# Design review: a minibinder against the Calponin-3 CH domain

The target was the calponin-homology (CH) domain of human Calponin-3.

Target sequence: HQAEEDLRNWIEEVTGMSIGPNFQLGLKDGIILCELINKLQPGSVKKVNESSLNWPQLENIGNFIKAIQAYGMKPHDIFEANDLFENGNMTQVQTTLVALAGLAK

Starting binder sequence: PAPGDTPEEVAAKKAAAEEIIRMMERKAGGPVSEEMRRIAREVAQRMPGVSAEHMRDFFAGANLPQQELTLRRALEDVRALEAQ

A model of the two together, with the target as the first chain:
Amino acid sequence: HQAEEDLRNWIEEVTGMSIGPNFQLGLKDGIILCELINKLQPGSVKKVNESSLNWPQLENIGNFIKAIQAYGMKPHDIFEANDLFENGNMTQVQTTLVALAGLAK
Amino acid sequence: PAPGDTPEEVAAKKAAAEEIIRMMERKAGGPVSEEMRRIAREVAQRMPGVSAEHMRDFFAGANLPQQELTLRRALEDVRALEAQ
Repeated sequence: HQAEEDLRNWIEEVTGMSIGPNFQLGLKDGIILCELINKLQPGSVKKVNESSLNWPQLENIGNFIKAIQAYGMKPHDIFEANDLFENGNMTQVQTTLVALAGLAK
Repeated sequence: PAPGDTPEEVAAKKAAAEEIIRMMERKAGGPVSEEMRRIAREVAQRMPGVSAEHMRDFFAGANLPQQELTLRRALEDVRALEAQ
């Protein structure tokens, strides 16, 4: 709710992209997240798939996770791919994005 | 294996499948089900772009139920592509 709205505003400001009305579904394919880390540190994710298939979307999320580790995120703050992709734990996804925002300041 | 694969491509796909299975067995602390072994082999052989390195990156932090779900989703992709 409030944390989600703050994250939405930040992510949309940095990327110039719209997440849409559902936070999880808007981030699910990993494209916006890959764009986010590429704005914070250019070149972080080399390949961003634009596909409706499961595997390419999971690959985007995995590449984002790898990139934020390289950016300096601590392991306990990092969500697992299916926390987002399967809506398994969006609280952990939010924790990751809040920590990333703090690191980027 | 896809029709027309070279012997080297067949061997690489089999090696990738066995590495995926090995990573799952590491998380399980023992053998995984025959169903999951068949799914891993099918995905490795039929899914374009699947490599042991990509699966390793996904599986590094995932628990066993998440690893199994990821393989089932990849199998859905294989079946969707082949139905076209």

All structures and binding outcomes described here were predicted by computation, and none was measured.

## 1. R73H

For R73H, the model expected binding to hold about level, so the starting design remained the incumbent. In binder helix 4, R73 had formed a salt bridge with target E86 and a backbone hydrogen bond to target N54. Histidine kept the backbone bond, hydrogen-bonded to E86 and added packing on target L58, F85 and E86, which may have offset the lost salt bridge.

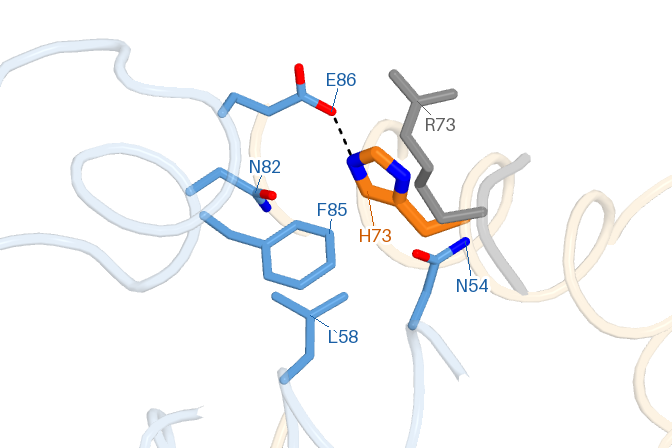
R73H beside target N54, L58, N82, F85 and E86, with the old side chain gray, the new one orange and target residues blue. Only one of the repeated predictions is pictured each time, with dashes for its possible hydrogen bonds; only those that persist from model to model count as bonds in the text.

## 2. V50I

Swapped into the incumbent, V50I did not appreciably alter predicted binding and was not kept. Valine in this binder loop only grazed target W55, and the slightly larger isoleucine did no more.

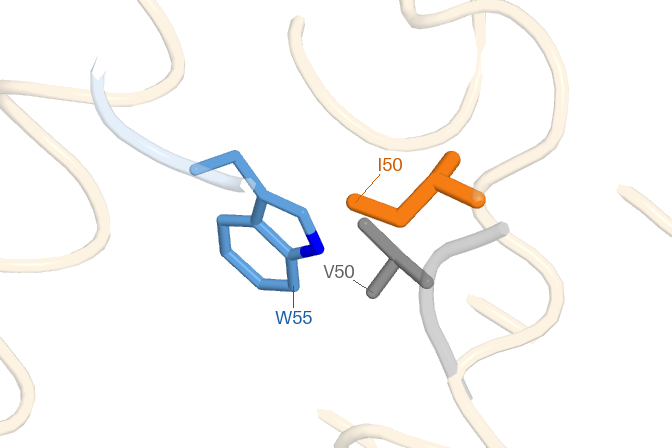
V50I with target W55.

## 3. R22A

The change was R22A, and the binder's predicted hold on the target was far tighter. This variant became the incumbent.

Neither residue at this site in binder helix 1 made a stable target contact, so direct contacts did not explain the gain. The pose shifted, however, bringing binder V43, V50 and F59 against target W55, while binder D57 lost its salt bridge to target K66 and binder F58 left target L58. The benefit was probably indirect, perhaps through fuller burial of the tryptophan's large ring.

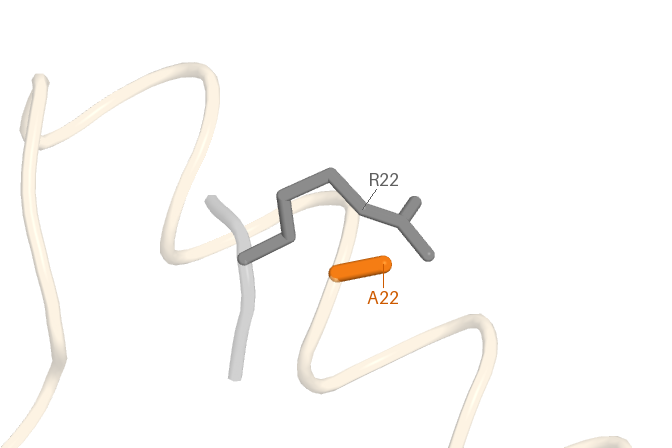
R22A, with no target residue near enough to be drawn.

## 4. R73P

Following R73P, predicted binding was greatly reduced, and the change was dropped. Proline preserved the contacts with target N54 but lost the arginine's salt bridge to target E86 and its packing on target L58 and F85. The pose also moved. Proline lacks a backbone amide hydrogen, so disruption of binder helix 4 may have added to the cost.

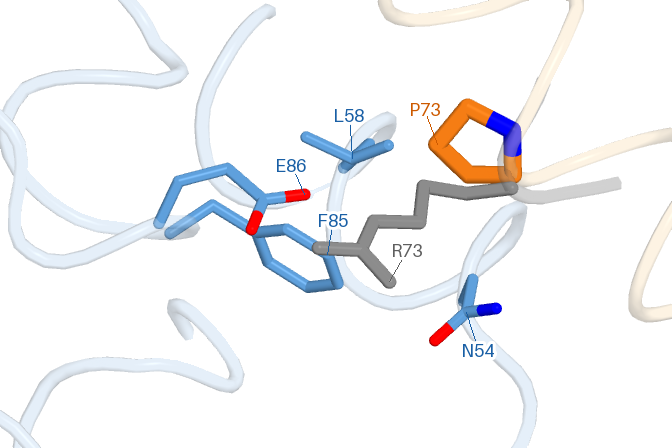
R73P with target N54, L58, F85 and E86.

## 5. L69K

For L69K, the model expected binding to fall sharply, and the incumbent stayed. L69, in binder helix 4, had rested against target L58, A81, N82 and E86, whereas lysine touched only E86. Binder V43 and V50 also came away from target W55. A flexible, charged side chain seemed poorly suited to this partly nonpolar patch, despite the nearby glutamate.

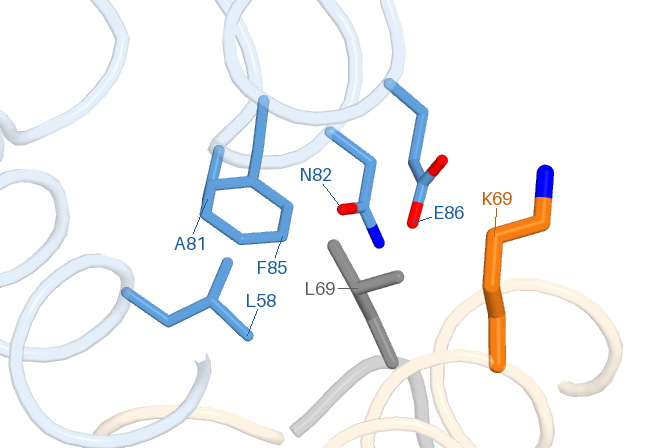
L69K with target L58, A81, N82, F85 and E86.

## 6. M55I

Placed in the incumbent, M55I severely impaired modelled binding and was set aside. Both residues packed against target W55 from binder helix 3, so that contact alone did not explain the loss. Isoleucine branches close to the backbone and may have disturbed nearby packing: binder Q66 lost its hydrogen bond to the backbone of target L58, and binder L69 left target A81.

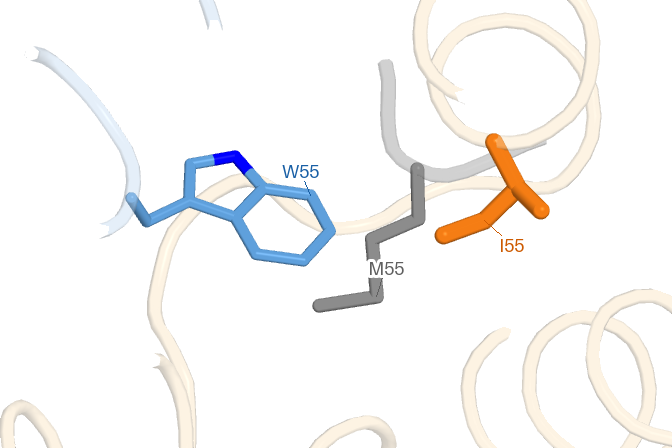
M55I with target W55.

## 7. F59V

The change was F59V, and the predicted hold was far looser, so phenylalanine stayed. From binder helix 3, its ring had reached target W55, while valine made no lasting target contact. Binder V43 lost touch with W55 too. The shorter side chain probably left a gap in the hydrophobic pocket around the tryptophan.

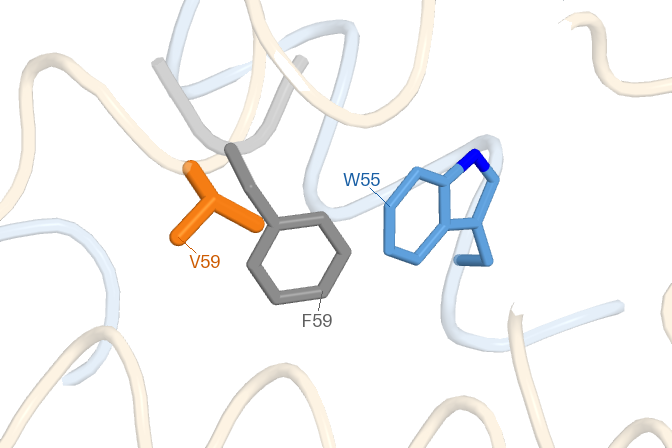
F59V with target W55.

## 8. R73L

Following R73L, computed binding was much reduced, and the incumbent was retained. Leucine kept the backbone hydrogen bond to target N54 and lay against target N54, L58, F85 and E86, but could not form the salt bridge. Histidine, tolerated in the starting design, had hydrogen-bonded to E86, whereas proline and leucine did not. This suggested that packing could not replace a polar partner for E86.

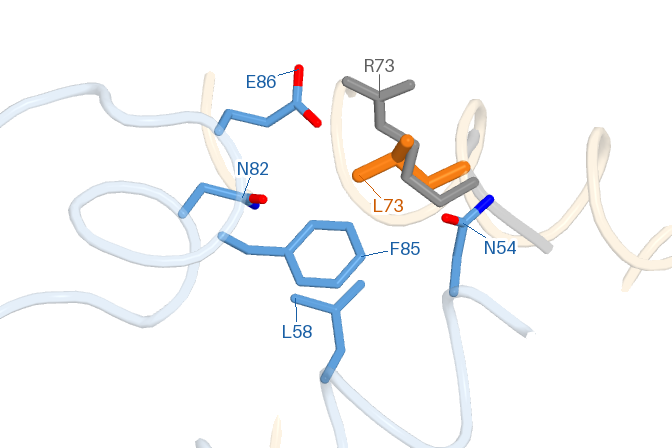
R73L with target N54, L58, N82, F85 and E86.

## 9. M47F

For M47F, the model expected binding to fall steeply, and the change was not adopted. Methionine in this binder loop had touched target W55, and phenylalanine reached both W55 and target L53. However, binder V43 and F58 lost their contacts with W55. The rigid ring may have crowded a pocket that flexible methionine fitted.

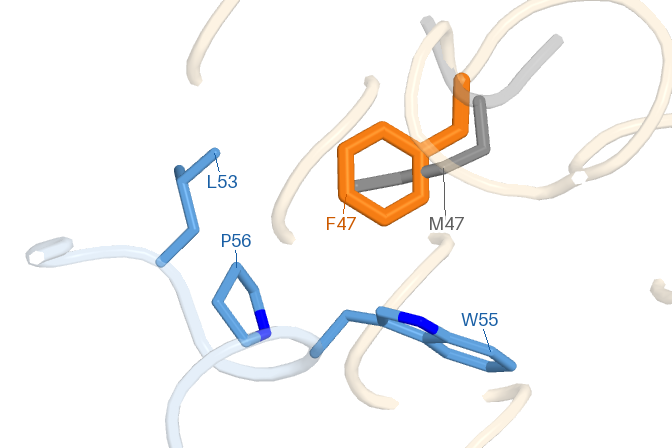
M47F with target L53, W55 and P56.

## 10. D77M

Swapped into the incumbent, D77M greatly impaired predicted binding and was discarded. D77, in binder helix 4, had packed against target L53 and N54 and hydrogen-bonded to the N54 side chain and the backbone of target N54 and W55. The variant could not be placed reliably on the target, so its contacts were unknown. Methionine presumably could not stand in for the carboxylate as a hydrogen-bond acceptor.

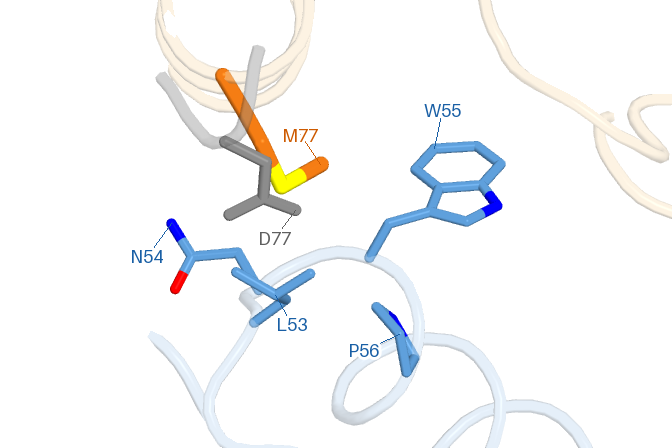
D77M with target L53, N54, W55 and P56.

## 11. L69F

The change was L69F, and the modelled hold was much looser, so leucine remained. Phenylalanine still met target L58, N82 and E86 but traded target A81 for F85. Binder H54 lost its hydrogen bond to target E59, and binder V43 left target W55. Together with L69K, this suggested that the site needed leucine's shape as well as its hydrophobicity.

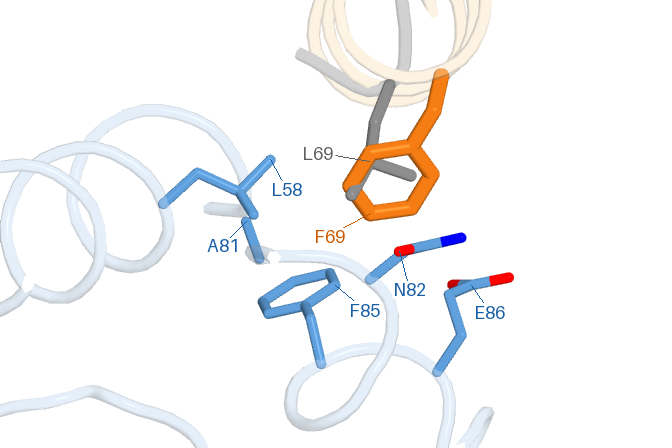
L69F with target L58, A81, N82, F85 and E86.

## 12. F58H

Following F58H, predicted binding was sharply reduced, and the change was rejected. F58, in binder helix 3, had lain against target W55 and E59, but histidine kept only the E59 contact. The smaller, more polar ring probably left the tryptophan less well covered.

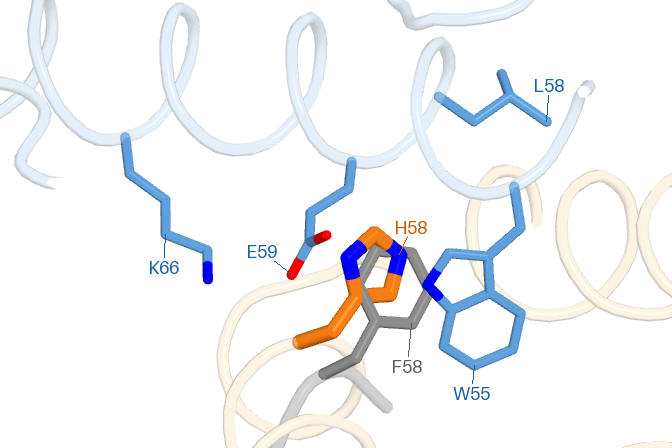
F58H with target W55, L58, E59 and K66.

## 13. D77E

For D77E, the model expected a large fall in binding, and aspartate was kept. As with methionine, no dependable bound structure emerged. Glutamate preserves the charge but is one methylene longer, which suggested that the hydrogen bonds to target N54 and W55 depended on precise placement of the carboxylate.

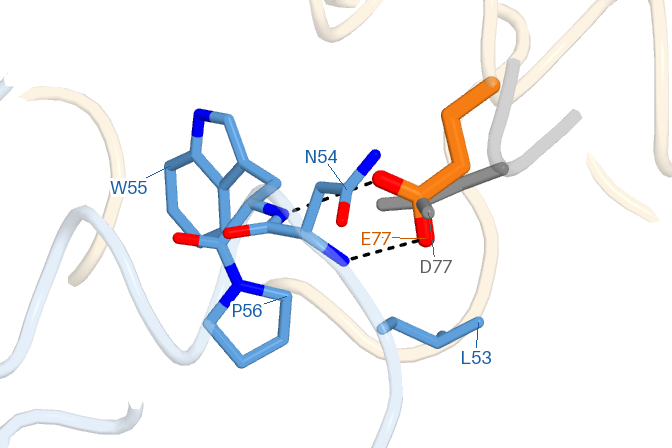
D77E with target L53, N54, W55 and P56.

## 14. N63S

Introduced into the incumbent, N63S impaired predicted binding and was not carried forward. Asparagine in this binder loop had hydrogen-bonded to target E80, and serine did so too, adding a bond from its backbone. Yet binder V43, V50 and F59 all lost contact with target W55. That loss apparently outweighed the added bond and new packing of binder F58 on target L58 and G62.

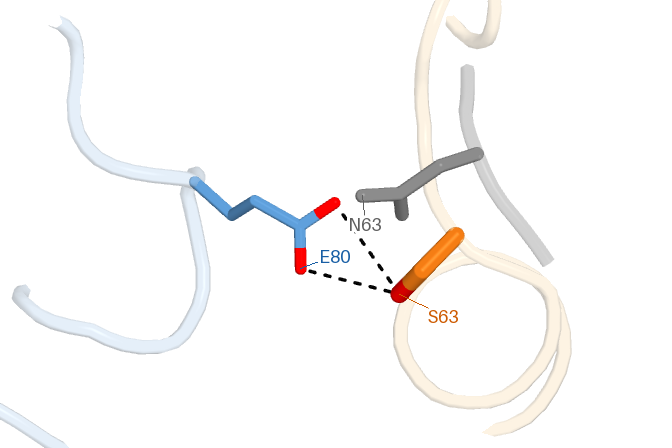
N63S with target E80, the old binder overlaid on the new pose.

## 15. Q66L

The change was Q66L, and the predicted hold was tighter. This variant, which also carried R22A, became the incumbent. In binder helix 4, glutamine had hydrogen-bonded to the backbone of target L58 and touched target A81. Leucine gave up both and packed against L58. A nonpolar contact may have been worth more here, since burying an amide costs it its hydrogen bonds to water.

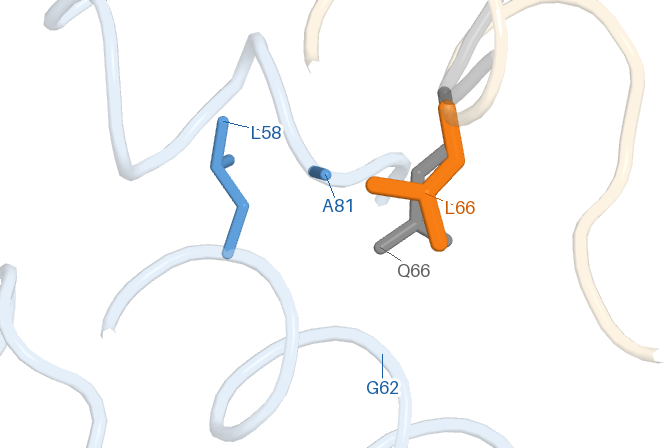
Q66L with target L58, G62 and A81.

## 16. L81Y

Following L81Y, computed binding was essentially unaltered, and the incumbent stood. Leucine, in binder helix 4, had touched target L53, while tyrosine found no consistent partner. The leucine's contact therefore appeared to contribute little.

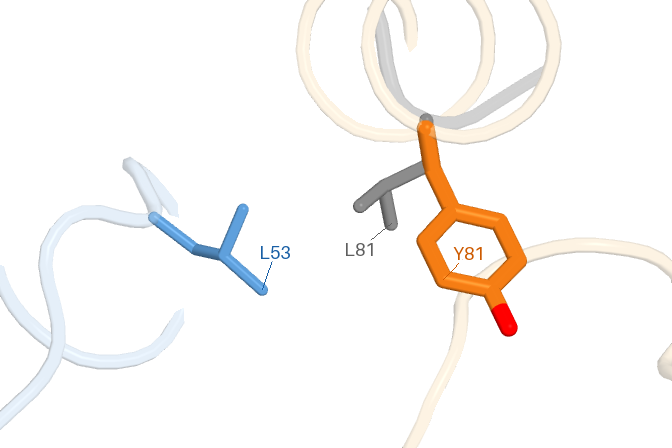
L81Y with target L53.

## The best design and what the target wants

The best design carried R22A and Q66L. It was predicted to bind far better than the start, with a confidently modelled interface.

Final binder sequence: PAPGDTPEEVAAKKAAAEEIIAMMERKAGGPVSEEMRRIAREVAQRMPGVSAEHMRDFFAGANLPLQELTLRRALEDVRALEAQ

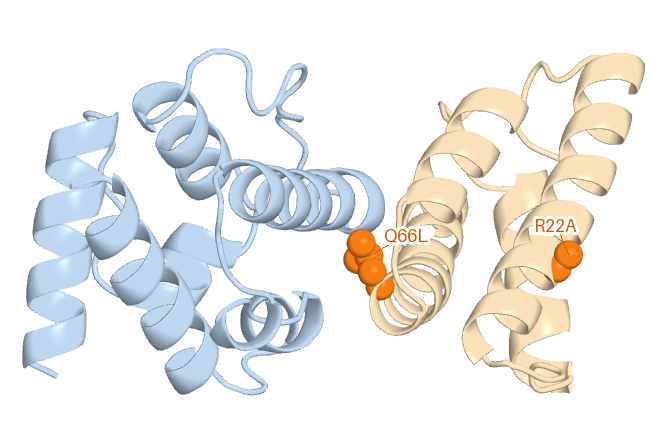
The final complex, with the target pale blue, the binder pale orange and the side chains changed by R22A and Q66L as orange spheres.

The predictions favored a close hydrophobic pocket around target W55, formed by binder V43, M47, V50, M55, F58, F59, T70 and A74. Phenylalanine was preferred at binder positions 58 and 59, and flexible methionine at 47 and 55, while position 50 tolerated isoleucine. Beside target L58, leucine was favored at binder positions 66 and 69. Alanine at binder position 22 seemed to help indirectly, and position 81 appeared more forgiving.

Among polar contacts, the predictions favored aspartate at binder position 77, bonded to target N54 and W55, and a residue at 73 able to form a salt bridge or hydrogen bond with target E86. Binder H54 and N63 added hydrogen bonds to target E59 and E80, respectively.

On the binder, the predictions argued against longer side chains at 77, proline or leucine at 73, lysine or an aromatic ring at 69, and changes that gained contacts elsewhere while opening the pocket around target W55.